The target was a DUF4286 family protein from an unclassified Novosphingobium.

Target sequence: MGKFLMVVTSSAREGRDADFNAWYDGTHLNEICALPGVTAGRRFDAIPVTPHPQPAPYLAIYEIEAEDPASVLAEMMRRSEAGEMSMSDAVDAENAKIWMYRQH

Starting nanobody (VHH) sequence, numbered sequentially: QVQLVESGGGLVQAGGSLRLSCAASGFTDSIAAMAWFRRAPGKEREFVAAIRTILGITYYADSVKGRFTISRDHAKNTVSLQMNSLRPEDTAVYYCAARSSFGGPVSIEKNYHYWGQGTRVTVSA

This is the structural model for those sequences.
Amino acid sequence: MGKFLMVVTSSAREGRDADFNAWYDGTHLNEICALPGVTAGRRFDAIPVTPHPQPAPYLAIYEIEAEDPASVLAEMMRRSEAGEMSMSDAVDAENAKIWMYRQH
Amino acid sequence: QVQLVESGGGLVQAGGSLRLSCAASGFTDSIAAMAWFRRAPGKEREFVAAIRTILGITYYADSVKGRFTISRDHAKNTVSLQMNSLRPEDTAVYYCAARSSFGGPVSIEKNYHYWGQGTRVTVSA
């Protein structure tokens, strides 16, 4: 068992932030947190208090406990392909980014 | 600028084999998935195969499972489609597609934002 963070940055399509946040908060966050190995998830908004620009306005951080964190990604992909994950047309999907980090 | 260039199309007899290649260039972000779609004469464009770059997971339309193999040369950002046991109904223009987005099904045409010009495959009886 190891401990990891899955870090997601994302944007809404122009003019669609309210729909994006309603979907993310009301459905999507819970769907990701339901993946085996995900123990917590929280969302954050970018704030301009340092000189470096954030890559996107919205951040989600998920805590993971797993033997292999790649298995969490694989199950997420499987659910997505099977239609078991919600989708929103408010997401600017091309600007969404995902990183995985292991606890040091 | 982003470009996808297909190659390897041509004329082949039924039962034969053909290998398509697609080279991706000009991407500023990582490619998350690459796919092949095809359009037969008089038909809508349909999904053939896809590969996600993370984990190398592959997906196939039922009509091609066991006959076609998608593979990726990750060093060159190139995807290939090995087509075996070809049938006349495989005759189509084959399109390479790519996306940088991680989420969403790989079998859905609208989830791809970059497309090649297509390469023609003709399978004679």

All structures and binding outcomes described here were predicted by computation, and none was measured.

The first variant, P105V in the nanobody's CDR3, was predicted to diminish binding sharply. Pro105 had rested against the target's Glu81 and Met87, and with valine no reliable complex emerged. Both side chains are small and nonpolar, which suggested that proline's restraint on the backbone mattered.

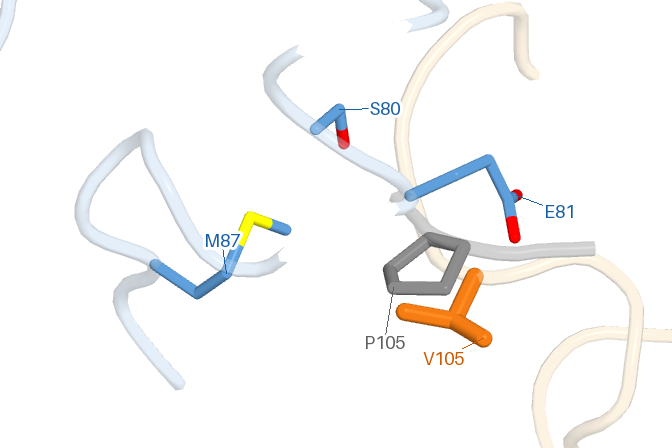
P105V is shown near Ser80, Glu81 and Met87, with the old side chain gray, the new one orange and target residues blue. These views use one predicted model apiece and draw its polar contacts as dashes; the discussion ignores those that don't recur across predictions.

With L55G+H113K, the modelled interaction became weaker than that of the starting design, and the nanobody's placement was uncertain. Leu55 in CDR2 had touched target Ala70, while His113 in CDR3 had hydrogen-bonded to target Glu94. Lysine could in principle pair with that glutamate, but its effect could not be separated from the loss of leucine.

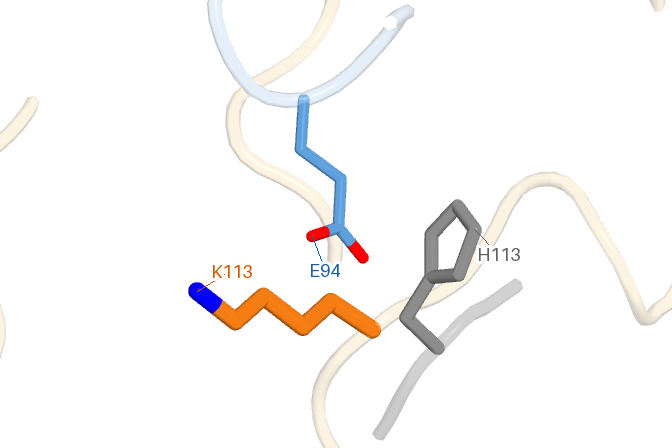
H113K is shown beside target Glu94.

R99Y+P105W was expected to be a much weaker binder. Arg99 in CDR3 had made no consistent target contact, whereas Pro105 had met target Glu81 and Met87. No dependable structure resulted; losing the proline again was a plausible cause, although the arginine replacement may have contributed.

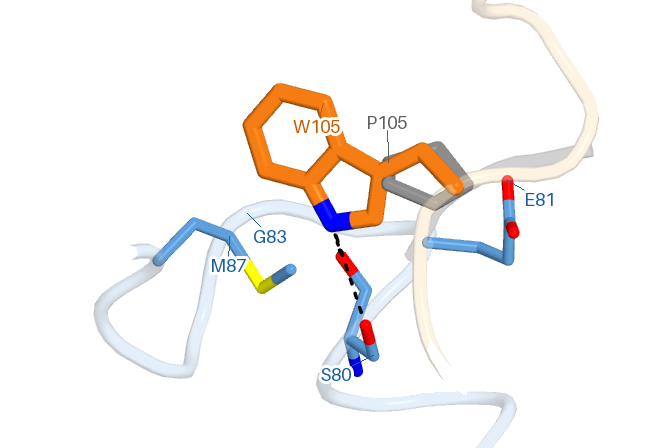
P105W is shown with target Ser80, Glu81, Gly83 and Met87.

The CDR3 replacement S107N was computed to be unfavorable. Ser107 had formed a hydrogen bond to target Glu81. Asparagine can also donate such bonds, and its longer side chain may have fitted poorly, but the model was too uncertain to show this.

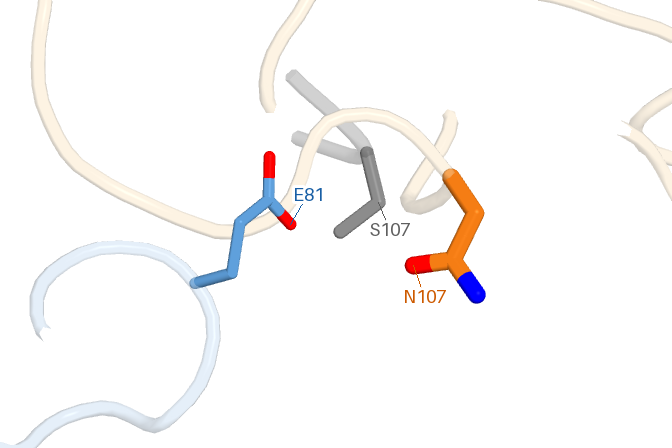
S107N is shown next to target Glu81.

S101I was predicted to diminish binding. The small Ser101 in CDR3 had lain against target Ala93, and the variant could not be placed convincingly. Isoleucine branches close to the backbone and may have been awkward in that space.

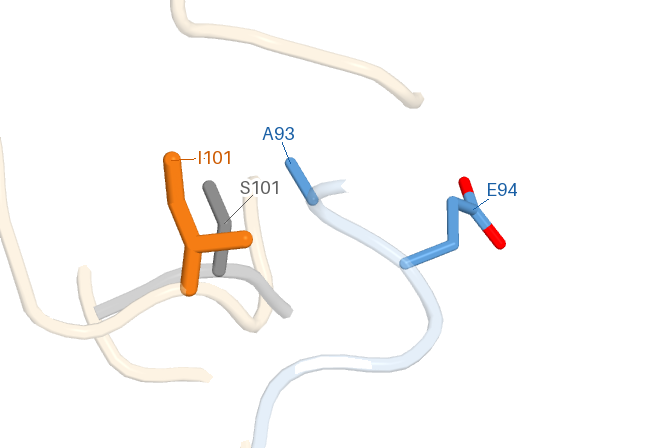
S101I is shown near target Ala93 and Glu94.

G104F left predicted binding essentially unchanged. In CDR3, the backbone hydrogen bond from Gly104 to target Ser80 gave way to phenylalanine contacts with target Met87, Val91 and Ala93. The nanobody's Gly103 took over the bond to Ser80, and its Arg52 gained a salt bridge with target Glu81, but its Ile57 left target Ala74 and its Ser107 lost the bond to Glu81. Gains and losses apparently cancelled, and the starting design remained the current lead.

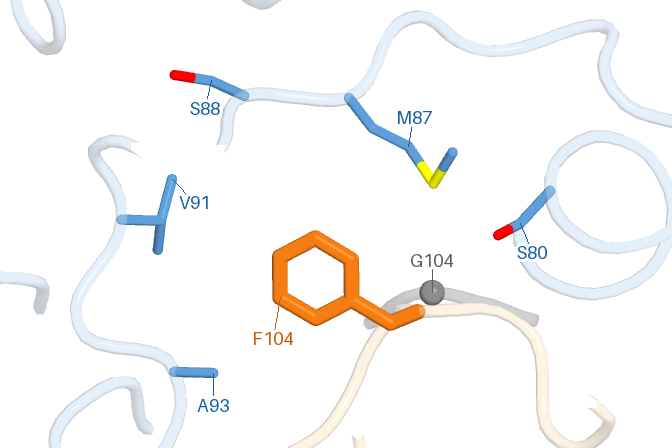
G104F is shown among target Ser80, Met87, Val91 and Ala93.

The modelled interaction became much weaker with F102P+H113G, which gave no trustworthy binding mode. Phe102 in CDR3 had nestled against target Met76, Met77 and Ile98, and His113 had bonded to target Glu94. Removing either the aromatic packing or the polar contact could have been responsible, as could altered backbone geometry.

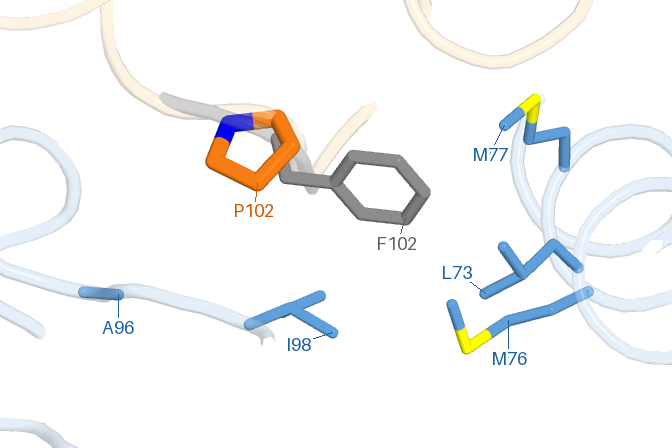
F102P is overlaid on the earlier design's pose, near target Met76, Met77 and Ile98.

S100G+P105G was computed to be strongly unfavorable. In CDR3, Ser100 had only grazed target Glu94, while Pro105 had contacted target Glu81 and Met87. The new contacts could not be established, but two glycines may have made the loop too flexible.

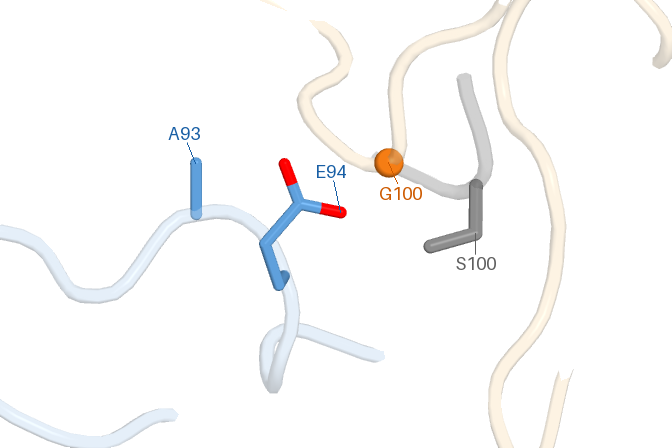
S100G is shown beside target Ala93 and Glu94.

G103W was predicted to boost binding and became the current lead. Gly103 in CDR3 had had no stable partner, whereas tryptophan reached target Val8, Ile32, Met76, Met87 and Ile98. The large indole ring appeared to fill a hydrophobic recess that glycine had left empty, presumably outweighing the loss of the backbone hydrogen bond between nanobody Gly104 and target Ser80.

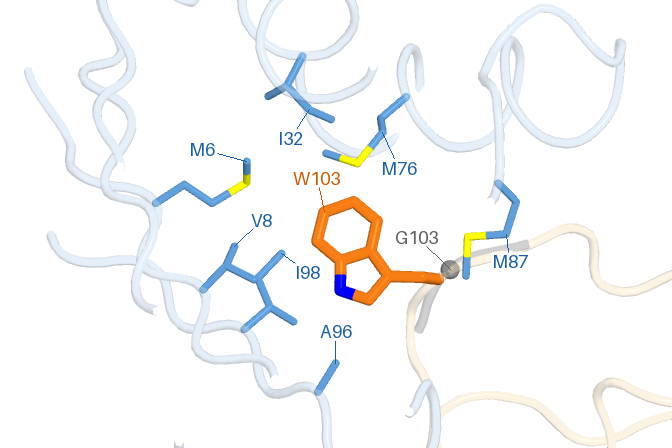
G103W is shown among target Val8, Ile32, Met76, Met87 and Ile98.

Added to this lead, S100N+P105Y was expected to give a far weaker binder. Nanobody Ser100 had brushed target Glu94 and Pro105 had leaned on target Glu81, but the variant had no well-defined position. Every variant lacking Pro105 had now fared badly, although only P105V isolated that residue.

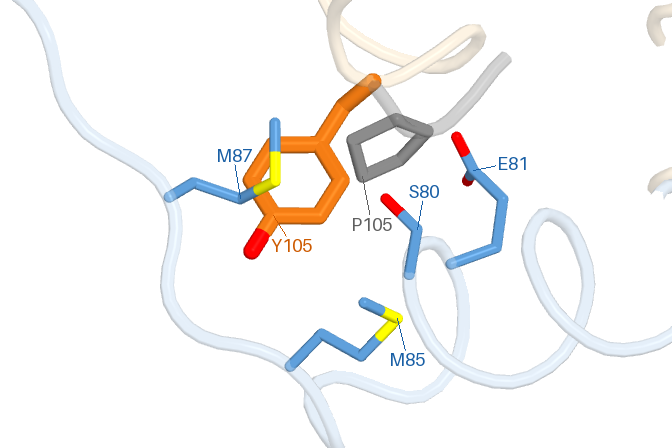
P105Y is shown with target Ser80, Glu81, Met85 and Met87.

L55G, now made alone, weakened the modelled interaction. In the current lead, Leu55 had covered Ala70 and Ala74 on a target helix, whereas glycine kept no persistent contact. The leucine probably contributed by burying these small nonpolar side chains.

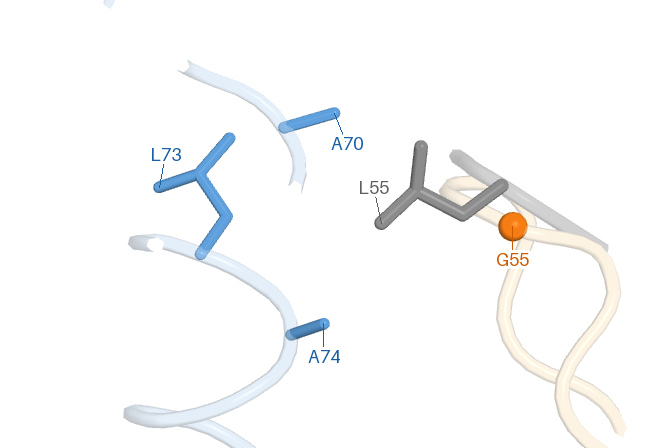
L55G is shown near target Ala70, Leu73 and Ala74.

V106Y was predicted to diminish binding greatly. Val106 in CDR3 had hydrogen-bonded to target Glu81 through its backbone. Tyrosine retains those backbone atoms, yet no credible complex formed, so its bulk may have disturbed the loop that presented them.

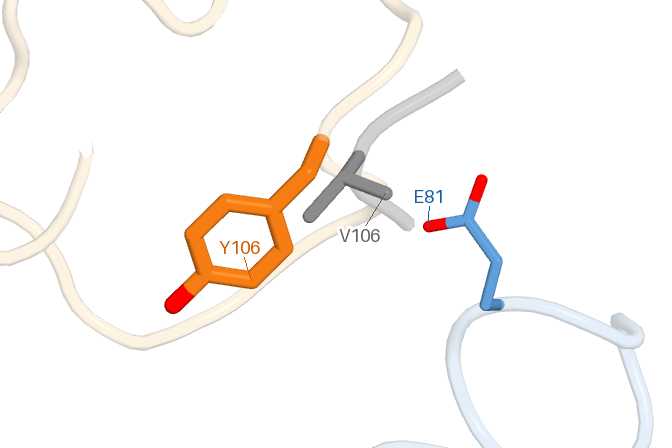
V106Y is shown beside target Glu81.

S101M was computed to be about neutral and was not carried forward. Nanobody Ser101 had both touched target Ala93 and hydrogen-bonded to its backbone; methionine kept only the packing. Its tolerance hinted that isoleucine's earlier difficulty lay in branching rather than size, though the two were tried on different leads.

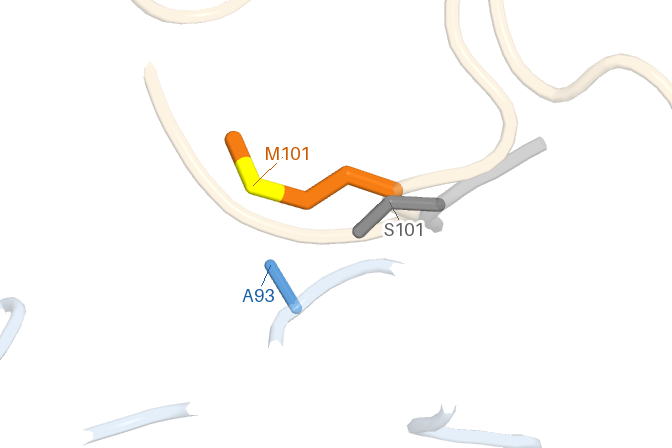
S101M is shown next to target Ala93.

With A33T+S100P, the modelled interaction became much stronger, and both replacements joined G103W in the current lead. Where Ser100 had scarcely reached target Glu94, proline sat against both Ala93 and Glu94, and it may also have stiffened CDR3. Position 33 in CDR1 had no regular target contact before or after. Elsewhere, nanobody Ser30, Leu55 and Ile57 gained contacts with target Glu94, Leu73 and Met77, respectively, while nanobody Ser101 withdrew from target Ala93 and Phe102 from target Met76 and Met77. Proline offered the more visible explanation, but neither replacement was tested alone.

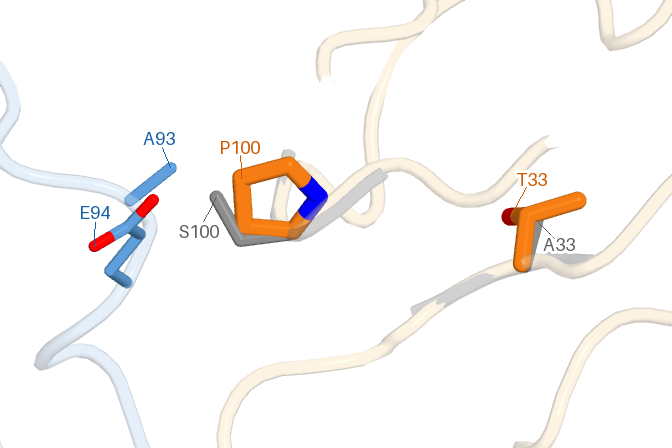
A33T+S100P is shown with target Ala93 and Glu94, with the old binder overlaid on the new pose.

L55V was expected to be a much weaker binder than this lead. Leu55 had spanned target Ala70, Leu73 and Ala74, and valine left the binding mode unresolved. Although still hydrophobic, it may have been too short, or branched too near the backbone, to fit against the helix.

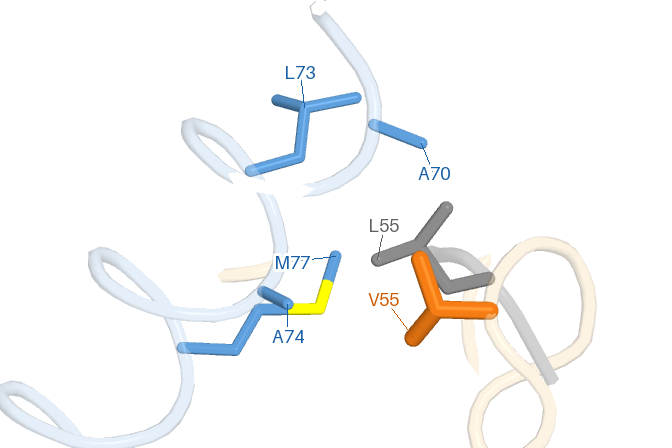
L55V is shown with target Ala70, Leu73, Ala74 and Met77.

The neighboring CDR2 replacement I54V was computed to be unfavorable. Valine retained the contact of Ile54 with target Met77 and added target Leu73. However, nanobody Trp103 lost its packing against Met77, as did nanobody Tyr114 against target Glu94, suggesting that the shorter side chain shifted the wider interface.

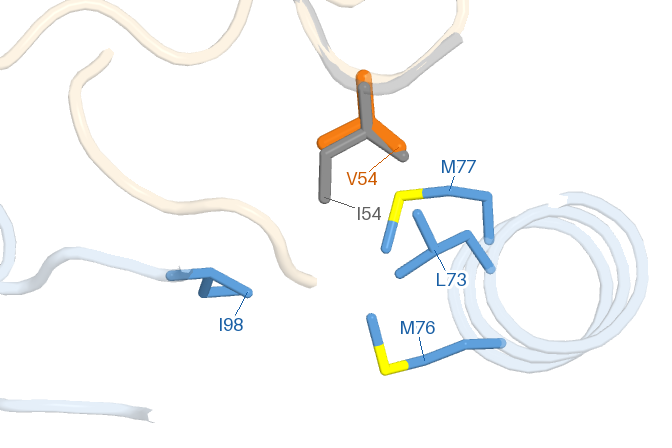
I54V is shown near target Leu73, Met76, Met77 and Ile98.

L55T was predicted to diminish binding severely. Threonine resembles valine in shape and adds a hydroxyl where leucine had met the nonpolar target residues Ala70, Leu73 and Ala74. No reliable structure was obtained, but together with glycine and valine it pointed to a need for leucine's hydrophobic reach.

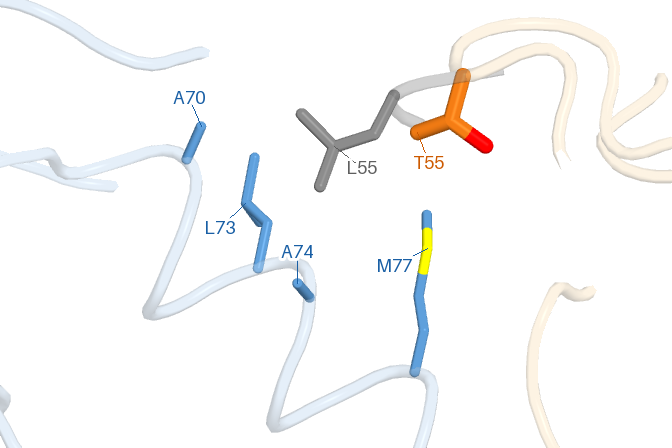
L55T is shown beside target Ala70, Leu73, Ala74 and Met77.

P100L+V106P made the modelled interaction far weaker and the complex uncertain. Nanobody Pro100 had contacted target Ala93 and Glu94, and the Val106 backbone had bonded to target Glu81. Leucine released a ring constraint, while proline removed the amide hydrogen that such a bond would use; either could have explained the result.

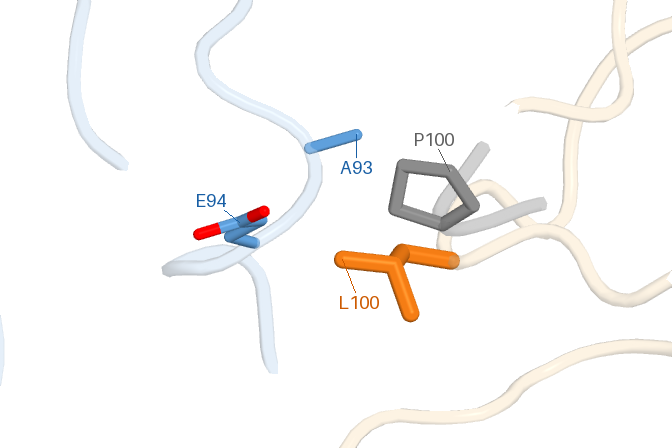
P100L is shown near target Ala93 and Glu94.

The best design overall was therefore A33T+S100P+G103W, which was expected to be a much stronger binder than the starting nanobody, although its interface was predicted with only moderate confidence.

Final sequence: QVQLVESGGGLVQAGGSLRLSCAASGFTDSIATMAWFRRAPGKEREFVAAIRTILGITYYADSVKGRFTISRDHAKNTVSLQMNSLRPEDTAVYYCAARPSFWGPVSIEKNYHYWGQGTRVTVSA

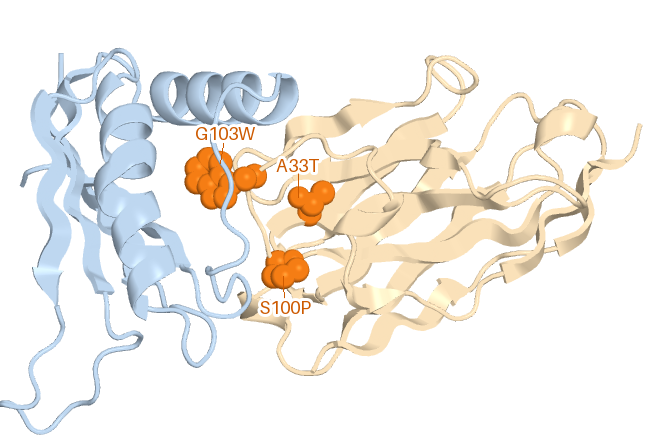
The final complex is shown with the target pale blue, the binder pale orange and the side chains that differ from the start as orange spheres.

Taken together, the predictions favored a binder that covered the target's methionine-rich surface with nonpolar side chains and made polar contacts with its Ser80, Glu81 and Glu94. The clearest single gain was tryptophan at binder position 103, which in the final model met target His28, Met76, Met77, Ser80, Met85 and Met87, while the adjacent binder Phe102 rested on target Ile98. In CDR2, Ile54 against target Met77 and Leu55 across target Ala70, Leu73 and Ala74 were preferred to every smaller residue tried. In CDR3, the models favored Pro105 against target Glu81 and Pro100, introduced together with Thr33, against target Ala93 and Glu94.

The final polar contacts comprised backbone hydrogen bonds from binder Gly104 and Val106 to target Ser80 and Glu81, a salt bridge from binder Arg52 to Glu81, and a hydrogen bond from binder Tyr114 to target Glu94. On earlier leads, methionine at 101 and phenylalanine at 104 were tolerated without benefit. The predictions argued against shortening binder residues 54 or 55, replacing Pro105, or introducing isoleucine at 101, tyrosine at 106 or asparagine at 107. Replacing Phe102 or His113 also looked unpromising, but that evidence came only from paired replacements.